User: Which surface of this bacterial DUF3347 domain-containing protein does the nanobody cover?

Target: MHYLYCLAFIALAACGASEPVPPALAHYISAQEALAADDFDEAHNALQNLAQHADPALESLVQNAARGADITAVRAAFKPLSEEMIKGEIPDGYVRAYCSMADNDAGAHWIQRDQPRLMNPYFGATMLHCGVFKD

Starting nanobody: QVQLQESGGGLVQPGGSLRLSCAASGFKISDYPMYWVRQAPEKGLEWVSTIQAGSDETYYKDSVKGRFTVSRDNAKNTLYLQMNSLKPEDAAQYYCARFGSGHDPTMYRGQGTQVTVSS

The two are predicted to dock like this:
């Protein structure tokens, strides 16, 4: 009975609502959305925030992406970060995606919000909707 | 029903030119980003060029910048790719493409048109 959280204290009231997403995934998604929008500065900021929440498996991958000097470098490092992220369980409200033409046709995966359109972080405006949804 | 039909391919010598056409039906070409993609034998699909909806902003793969030009004629509902200074590496089956809307991830394309660059 999650409603009882709301009766005791502010913390129990907050616990009566579902937690929307773990902080690491929230920051990853912010980076993914920034890259889809061709926004280097927001991608950089989101990756710095992700670095504060990365577990050991992700730590070096996030640091490499956060150190990218331009959007091309960030996207190159975002690919191996995303390959590690997709190995885990993906919460409800998020989906895996894949575009075979990303990374000079080598293909690349990502995680995004479960929404009508693919939002490709490797292409941005160049080919924003390239991809397929994965399980 | 979305339909795309490519034409204008052929055999050309290195340094030559071709103009590809893509006739669209079932939708207005002006309403969607449109793409040229290509596939060489035993290779995967390769992005070549984009023309955006509305703004007509264009993008090109680095290896074709300055040689290829994408355009469209909204009145004829037709997409074009002008290819100049052709190289053997440009030889491929060329497709025009549009992505689906909503939760439809389909890449709609025609049967393609062959470009062959003989040495």
């Amino acid at each position: 009975m999650h409603y009882l959280y709301c009766l005791a204290f502010i913390a129990l009231a907050a616990c009566g609502a579902s937690e929307p997403v773990p902080p690491a995934l929230a920051h990853y998604i912010s980076a993914q959305e920034a890259l889809a929008a061709d926004d280097f500065d927001e991608a950089h900021n989101a990756l710095q925030n992700l670095a504060q929440h990365a577990d050991p498996a992700l730590e070096s991958l996030v640091q490499n992406a956060a150190r990218g000097a331009d959007i091309t470098a960030v996207r190159a490092a975002f690919k191996p970060l995303s390959e590690e992220m997709i190995k885990g369980e993906i919460p409800d409200g998020y989906v895996r995606a894949y575009c075979s033409m990303a990374d000079n046709d080598a293909g690349a995966h990502w995680i995004q919000r479960d929404q009508p359109r693919l939002m490709n972080p490797y292409f941005g405006a160049t080919m924003l909707h390239c991809g397929v949804f994965k399980d | 029903q979305v339909q795309l039909q490519e034409s204008g391919g052929g055999l050309v010598q290195p340094g030559g030119s071709l103009r590809l056409s893509c006739a669209a039906s079932g939708f207005k070409i002006s309403d969607y980003p449109m793409y040229w993609v290509r596939q060489a034998p035993e290779k995967g699909l390769e992005w070549v060029s984009t023309i955006q909806a509305g703004s007509d902003e264009t993008y090109y793969k680095d290896s074709v910048k300055g040689r290829f030009t994408v355009s469209r004629d909204n009145a004829k509902n037709t997409l074009y790719l002008q290819m100049n200074s052709l190289k053997p590496e440009d030889a491929a089956q060329y497709y025009c493409a549009r992505f689906g809307s909503g939760h439809d991830p389909t890449m709609y394309r025609g049967q393609g048109t062959q470009v062959t660059v003989s040495s």

Advisor: It covers loops near the target's C-terminus, where hydrophobic and charged side chains mix with exposed backbone. All structures and outcomes here are computed, with no nanobody made or measured. Numbering runs sequentially along each chain, without an antibody scheme.

User: What happens with Y59→F, F99→P and G102→E in the nanobody?

Advisor: Y59 in CDR2 rests on target A125 and T126. In CDR3, F99 lies against target M127, H129 and C130, while G102 grazes P116 and R117. This mutant is predicted to diminish binding sharply, and has no reliable pose. Proline may cost both aromatic packing and loop shape, though its effect isn't isolated.

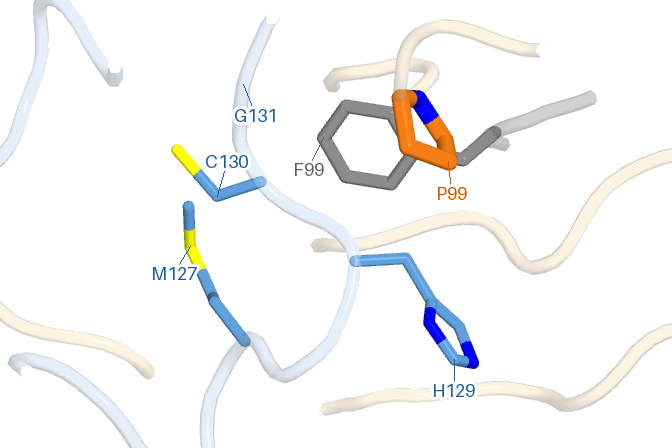
F99→P beside target M127, H129 and C130, with the old side chain gray, the new orange and the target blue. Each close-up shows one of several predicted models, with close polar atoms joined by dashes; the description keeps to bonds found in a majority of the models.

User: What about Y59→N, F99→N and P105→Y?

Advisor: The same two aromatics change, along with CDR3's P105, which skims target L118, G131 and V132. Affinity is expected to fall steeply. No dependable complex emerges; small, polar asparagines probably cannot replace the rings' packing.

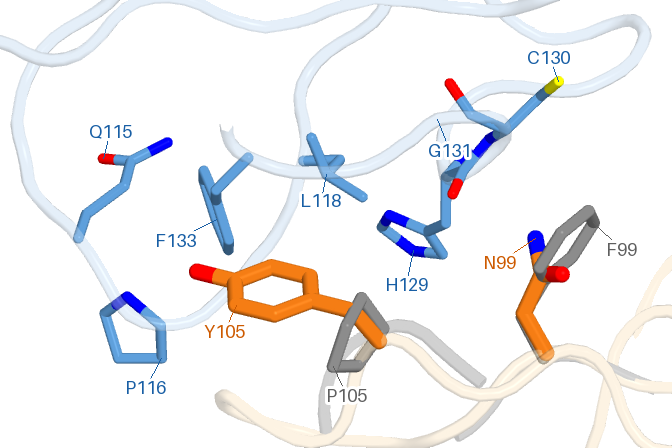
F99→N and P105→Y, overlaid on the earlier pose, near target L118, H129 and C130.

User: And H103→R with M107→L?

Advisor: H103 in CDR3 leans on target P116, their backbones hydrogen bonded, while M107 brushes target M101. The pair is expected to enhance affinity, and this becomes the working design. R103 keeps those contacts, adding a salt bridge to target D114, a hydrogen bond to the Q115 backbone and packing against F133. L107 still only brushes M101, so arginine's reach and charge seem the likelier explanation, although both changed together.

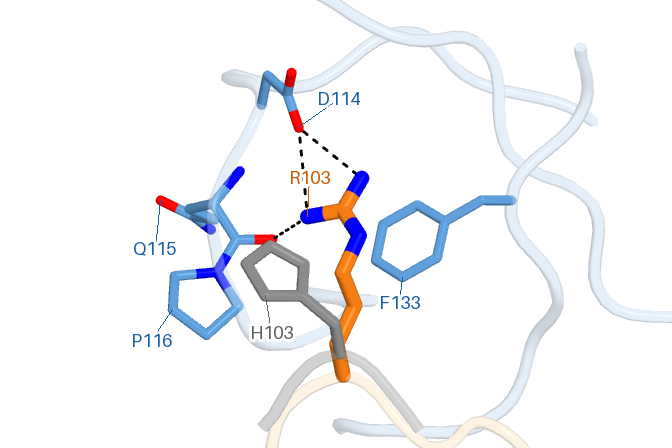
H103→R with target D114, Q115, P116 and F133.

User: From there, what do Y59→F, S101→G and R103→N do?

Advisor: Y59 and R103 hold the contacts described, and CDR3's S101 lightly meets target R117. The combination is predicted to be strongly deleterious. Its pose is uncertain, but a short, neutral asparagine would forfeit the salt bridge.

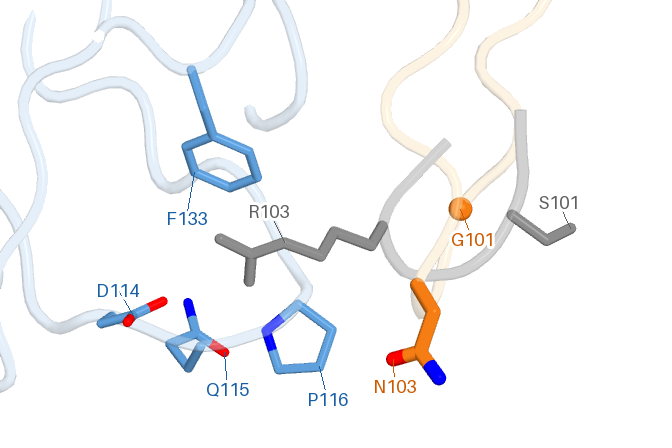
R103→N and S101→G near target D114, Q115, P116 and F133.

User: How about T50→H and S101→W?

Advisor: T50 in CDR2 hydrogen bonds to the target's T126 backbone; S101 hardly reaches the target. These substitutions are expected to reduce affinity greatly. The nanobody cannot be placed confidently, perhaps because the larger rings crowd the interface.

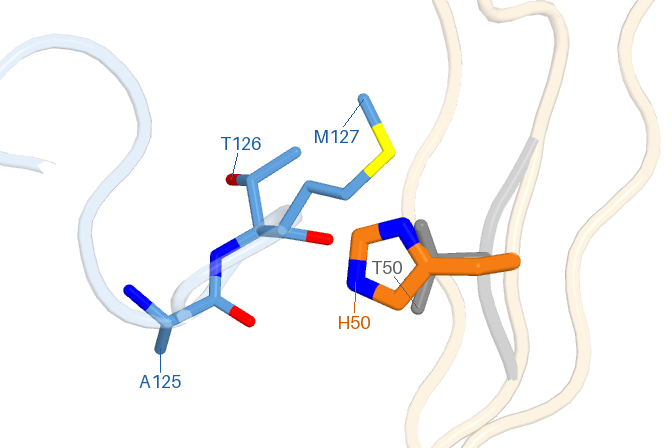
T50→H, overlaid on the earlier pose, beside target A125, T126 and M127.

User: And P33→D with E57→I?

Advisor: Neither P33 in CDR1 nor E57 in CDR2 steadily touches the target. The prediction is much diminished binding. D33 grazes target H129, I57 stays clear, and the nanobody's Q52 loses its hydrogen bond to the target's A125 backbone. An indirect change in loop shape is possible, but the contacts explain little.

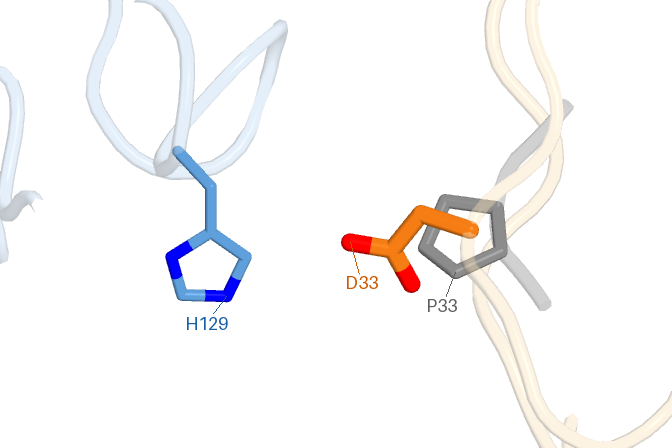
P33→D near target H129.

User: What of G100→W, G102→Y and P105→S?

Advisor: In the working design, both CDR3 glycines hydrogen bond through their backbones to target R117, and P105 sits against V132. A severely deleterious effect is predicted, with no settled pose. Bulky rings may prevent the turn these glycines allow.

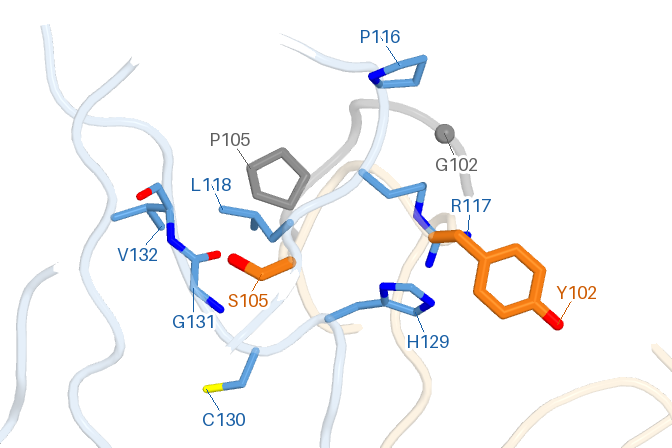
P105→S and G102→Y, overlaid on the earlier pose, near target R117, L118 and V132.

User: How do Q52→I and G102→Q fare?

Advisor: Q52 in CDR2 bonds to the target's A125 backbone, and G102 to R117. The mutant is expected to reduce affinity. I52, whose side chain cannot hydrogen bond, merely grazes A125. Q102 lies against P116 and R117 without the backbone bond, and the nanobody's R103 loses target Q115 and F133, suggesting that CDR3 shifts.

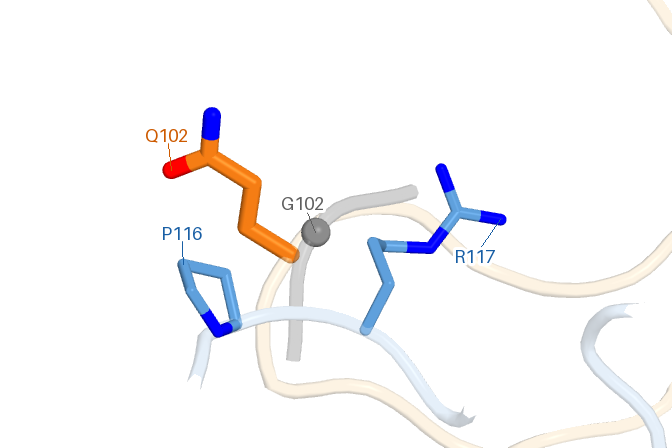
G102→Q with target P116 and R117.

User: And Y35→M with R103→I?

Advisor: Y35 in CDR1 presses on target M127, while R103 spans D114 to P116 and F133. Predicted binding diminishes drastically. There is no trustworthy pose, but losing both an aromatic contact and a charge pair is a plausible cause.

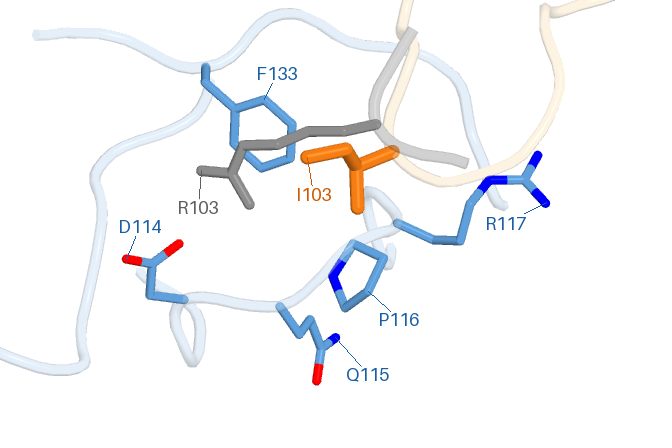
R103→I, overlaid on the earlier pose, near target D114, P116 and F133.

User: What about S30→N, Q52→G and F99→P?

Advisor: S30 in CDR1 has no stable contact, Q52 bonds to target A125, and F99 covers M127, H129 and C130. This set is predicted to be highly deleterious, leaving the placement unresolved. Every mutant replacing F99 fares similarly, which suggests its ring matters, though it never changes alone.

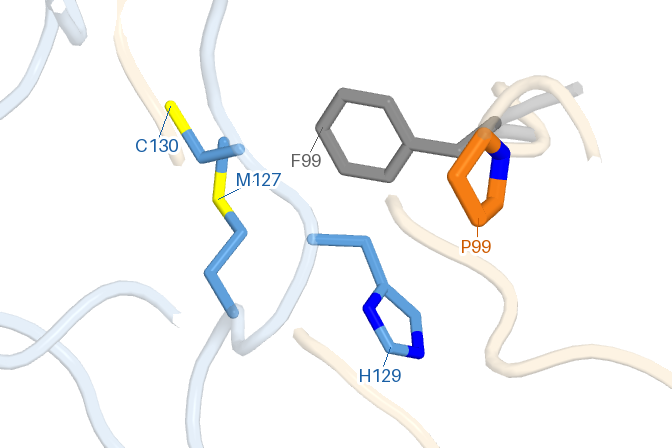
F99→P with target M127, H129 and C130.

User: And G102→P with P105→I?

Advisor: G102 bonds to target R117, and P105 meets V132. Affinity is expected to be greatly reduced. No clear pose results; proline, being rigid and lacking an amide hydrogen, may distort the backbone facing R117.

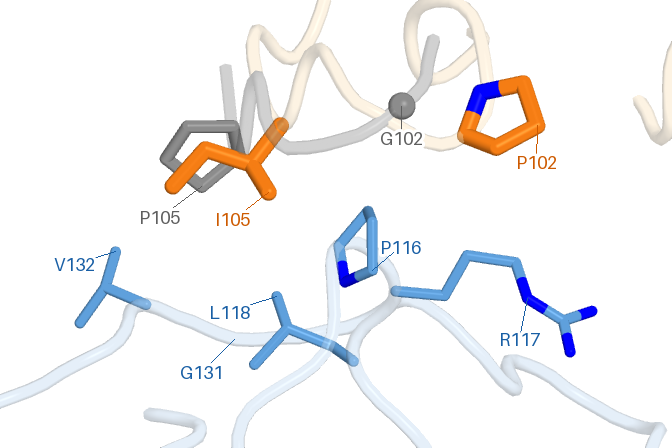
P105→I and G102→P near target R117, L118 and V132.

User: What follows from S30→N, Q52→K and E57→I?

Advisor: Of these, only Q52 engages the target, at A125. The substitutions are predicted to diminish binding. N30 and I57 make no lasting contact, and K52 just skims A125, so the missing hydrogen bond may contribute.

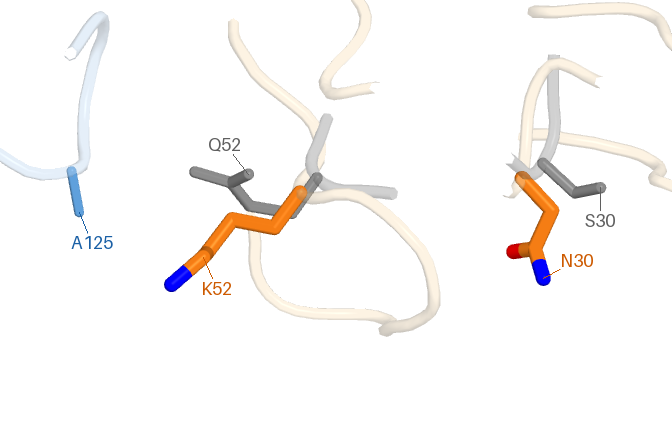
Q52→K and S30→N, shown with target A125.

User: How about F99→P, R103→M and L107→Y?

Advisor: F99 covers the patch around target M127, R103 pairs with D114, and L107 brushes M101. A large reduction in affinity is expected. The pose is unreliable, plausibly because CDR3 gives up its aromatic packing and salt bridge together.

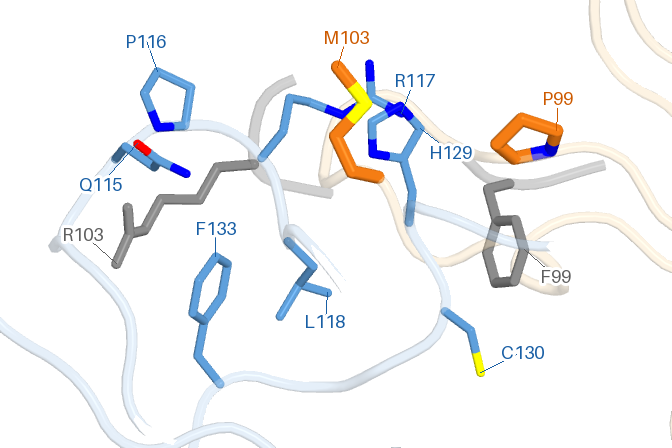
R103→M and F99→P, overlaid on the earlier pose, near target P116, H129 and F133.

User: And Q52→G with P105→T?

Advisor: Q52 supplies the bond to target A125, and P105 rests on V132. The pair is predicted to boost binding, giving a new working design. G52 has no steady contact, but T105 nestles against target L118, V132 and F133. Its small branched side chain may fit this hydrophobic patch well enough to outweigh the lost bond.

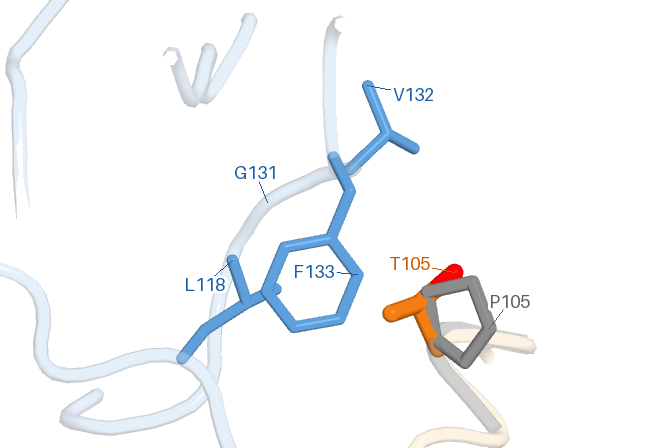
P105→T with target L118, V132 and F133.

User: What do K28→T, G52→Q and E57→T do to that design?

Advisor: K28 in CDR1, G52 and E57 all lack steady target contacts. The mutant is predicted to be beneficial and becomes the working design. Q52 regains its bond to the target's A125 backbone, a likely reason. Neither threonine engages the target, though indirect effects remain possible.

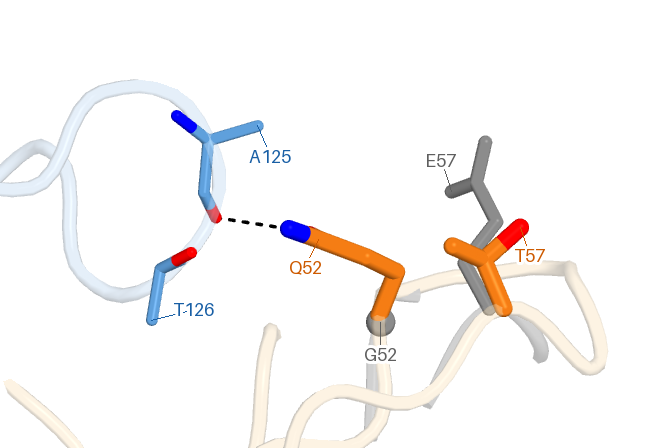
G52→Q and E57→T near target A125 and T126.

User: And Q52→G with G100→D?

Advisor: Q52 bonds to target A125, and G100 to R117. Together these substitutions are predicted to diminish binding heavily. Neither new residue holds a contact, and framework K61 loses its salt bridge to target D105. Since G52 appears in an earlier favorable mutant, I suspect that aspartate disturbs CDR3, but the effects aren't separated.

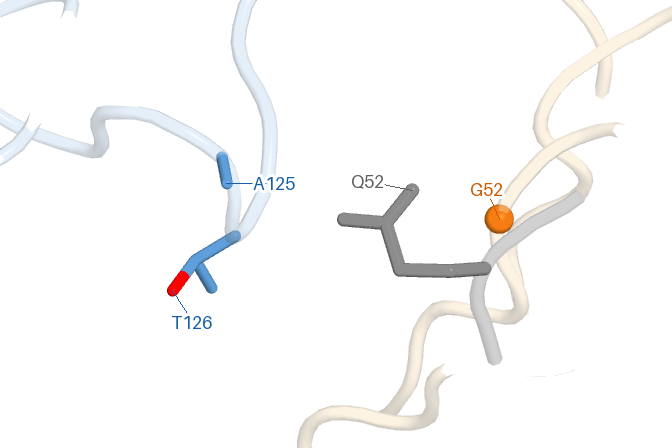
Q52→G near target A125 and T126.

User: Which design ranks highest overall?

Advisor: The one carrying K28→T, E57→T, H103→R, P105→T and M107→L. It has a confidently modelled interface and is predicted to bind far better than the start.

Sequence: QVQLQESGGGLVQPGGSLRLSCAASGFTISDYPMYWVRQAPEKGLEWVSTIQAGSDTTYYKDSVKGRFTVSRDNAKNTLYLQMNSLKPEDAAQYYCARFGSGRDTTLYRGQGTQVTVSS

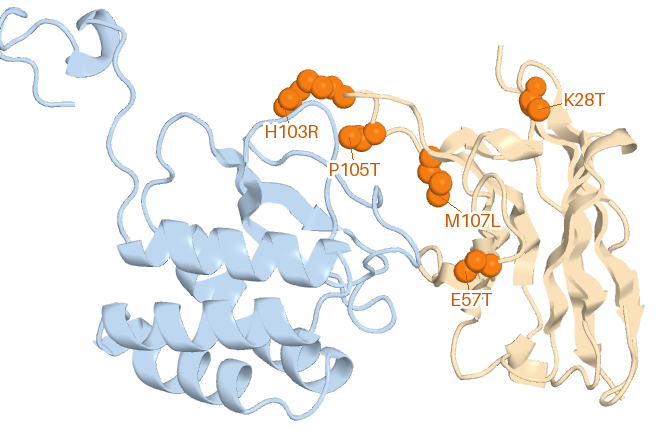
The whole complex, with the target pale blue, the nanobody pale orange and side chains differing from the start as orange spheres.

User: What does this target want from a binder?

Advisor: The predictions favor a long, positive side chain at nanobody position 103, reaching target D114, and threonine at 105 against L118, V132 and F133. They favor keeping the nanobody's aromatic Y35, W47, Y59 and F99 over the target stretch from F123 to C130. Polar T50 and Q52 bond to that stretch's backbone, while K61 pairs with target D105; W47 and K61 are never varied, so their case rests on modelled contacts.

They disfavor replacing the nanobody's G100 and G102, whose backbones meet target R117, or stripping away F99's ring or R103's charge. Because every mutant combines substitutions, each of these preferences remains an inference.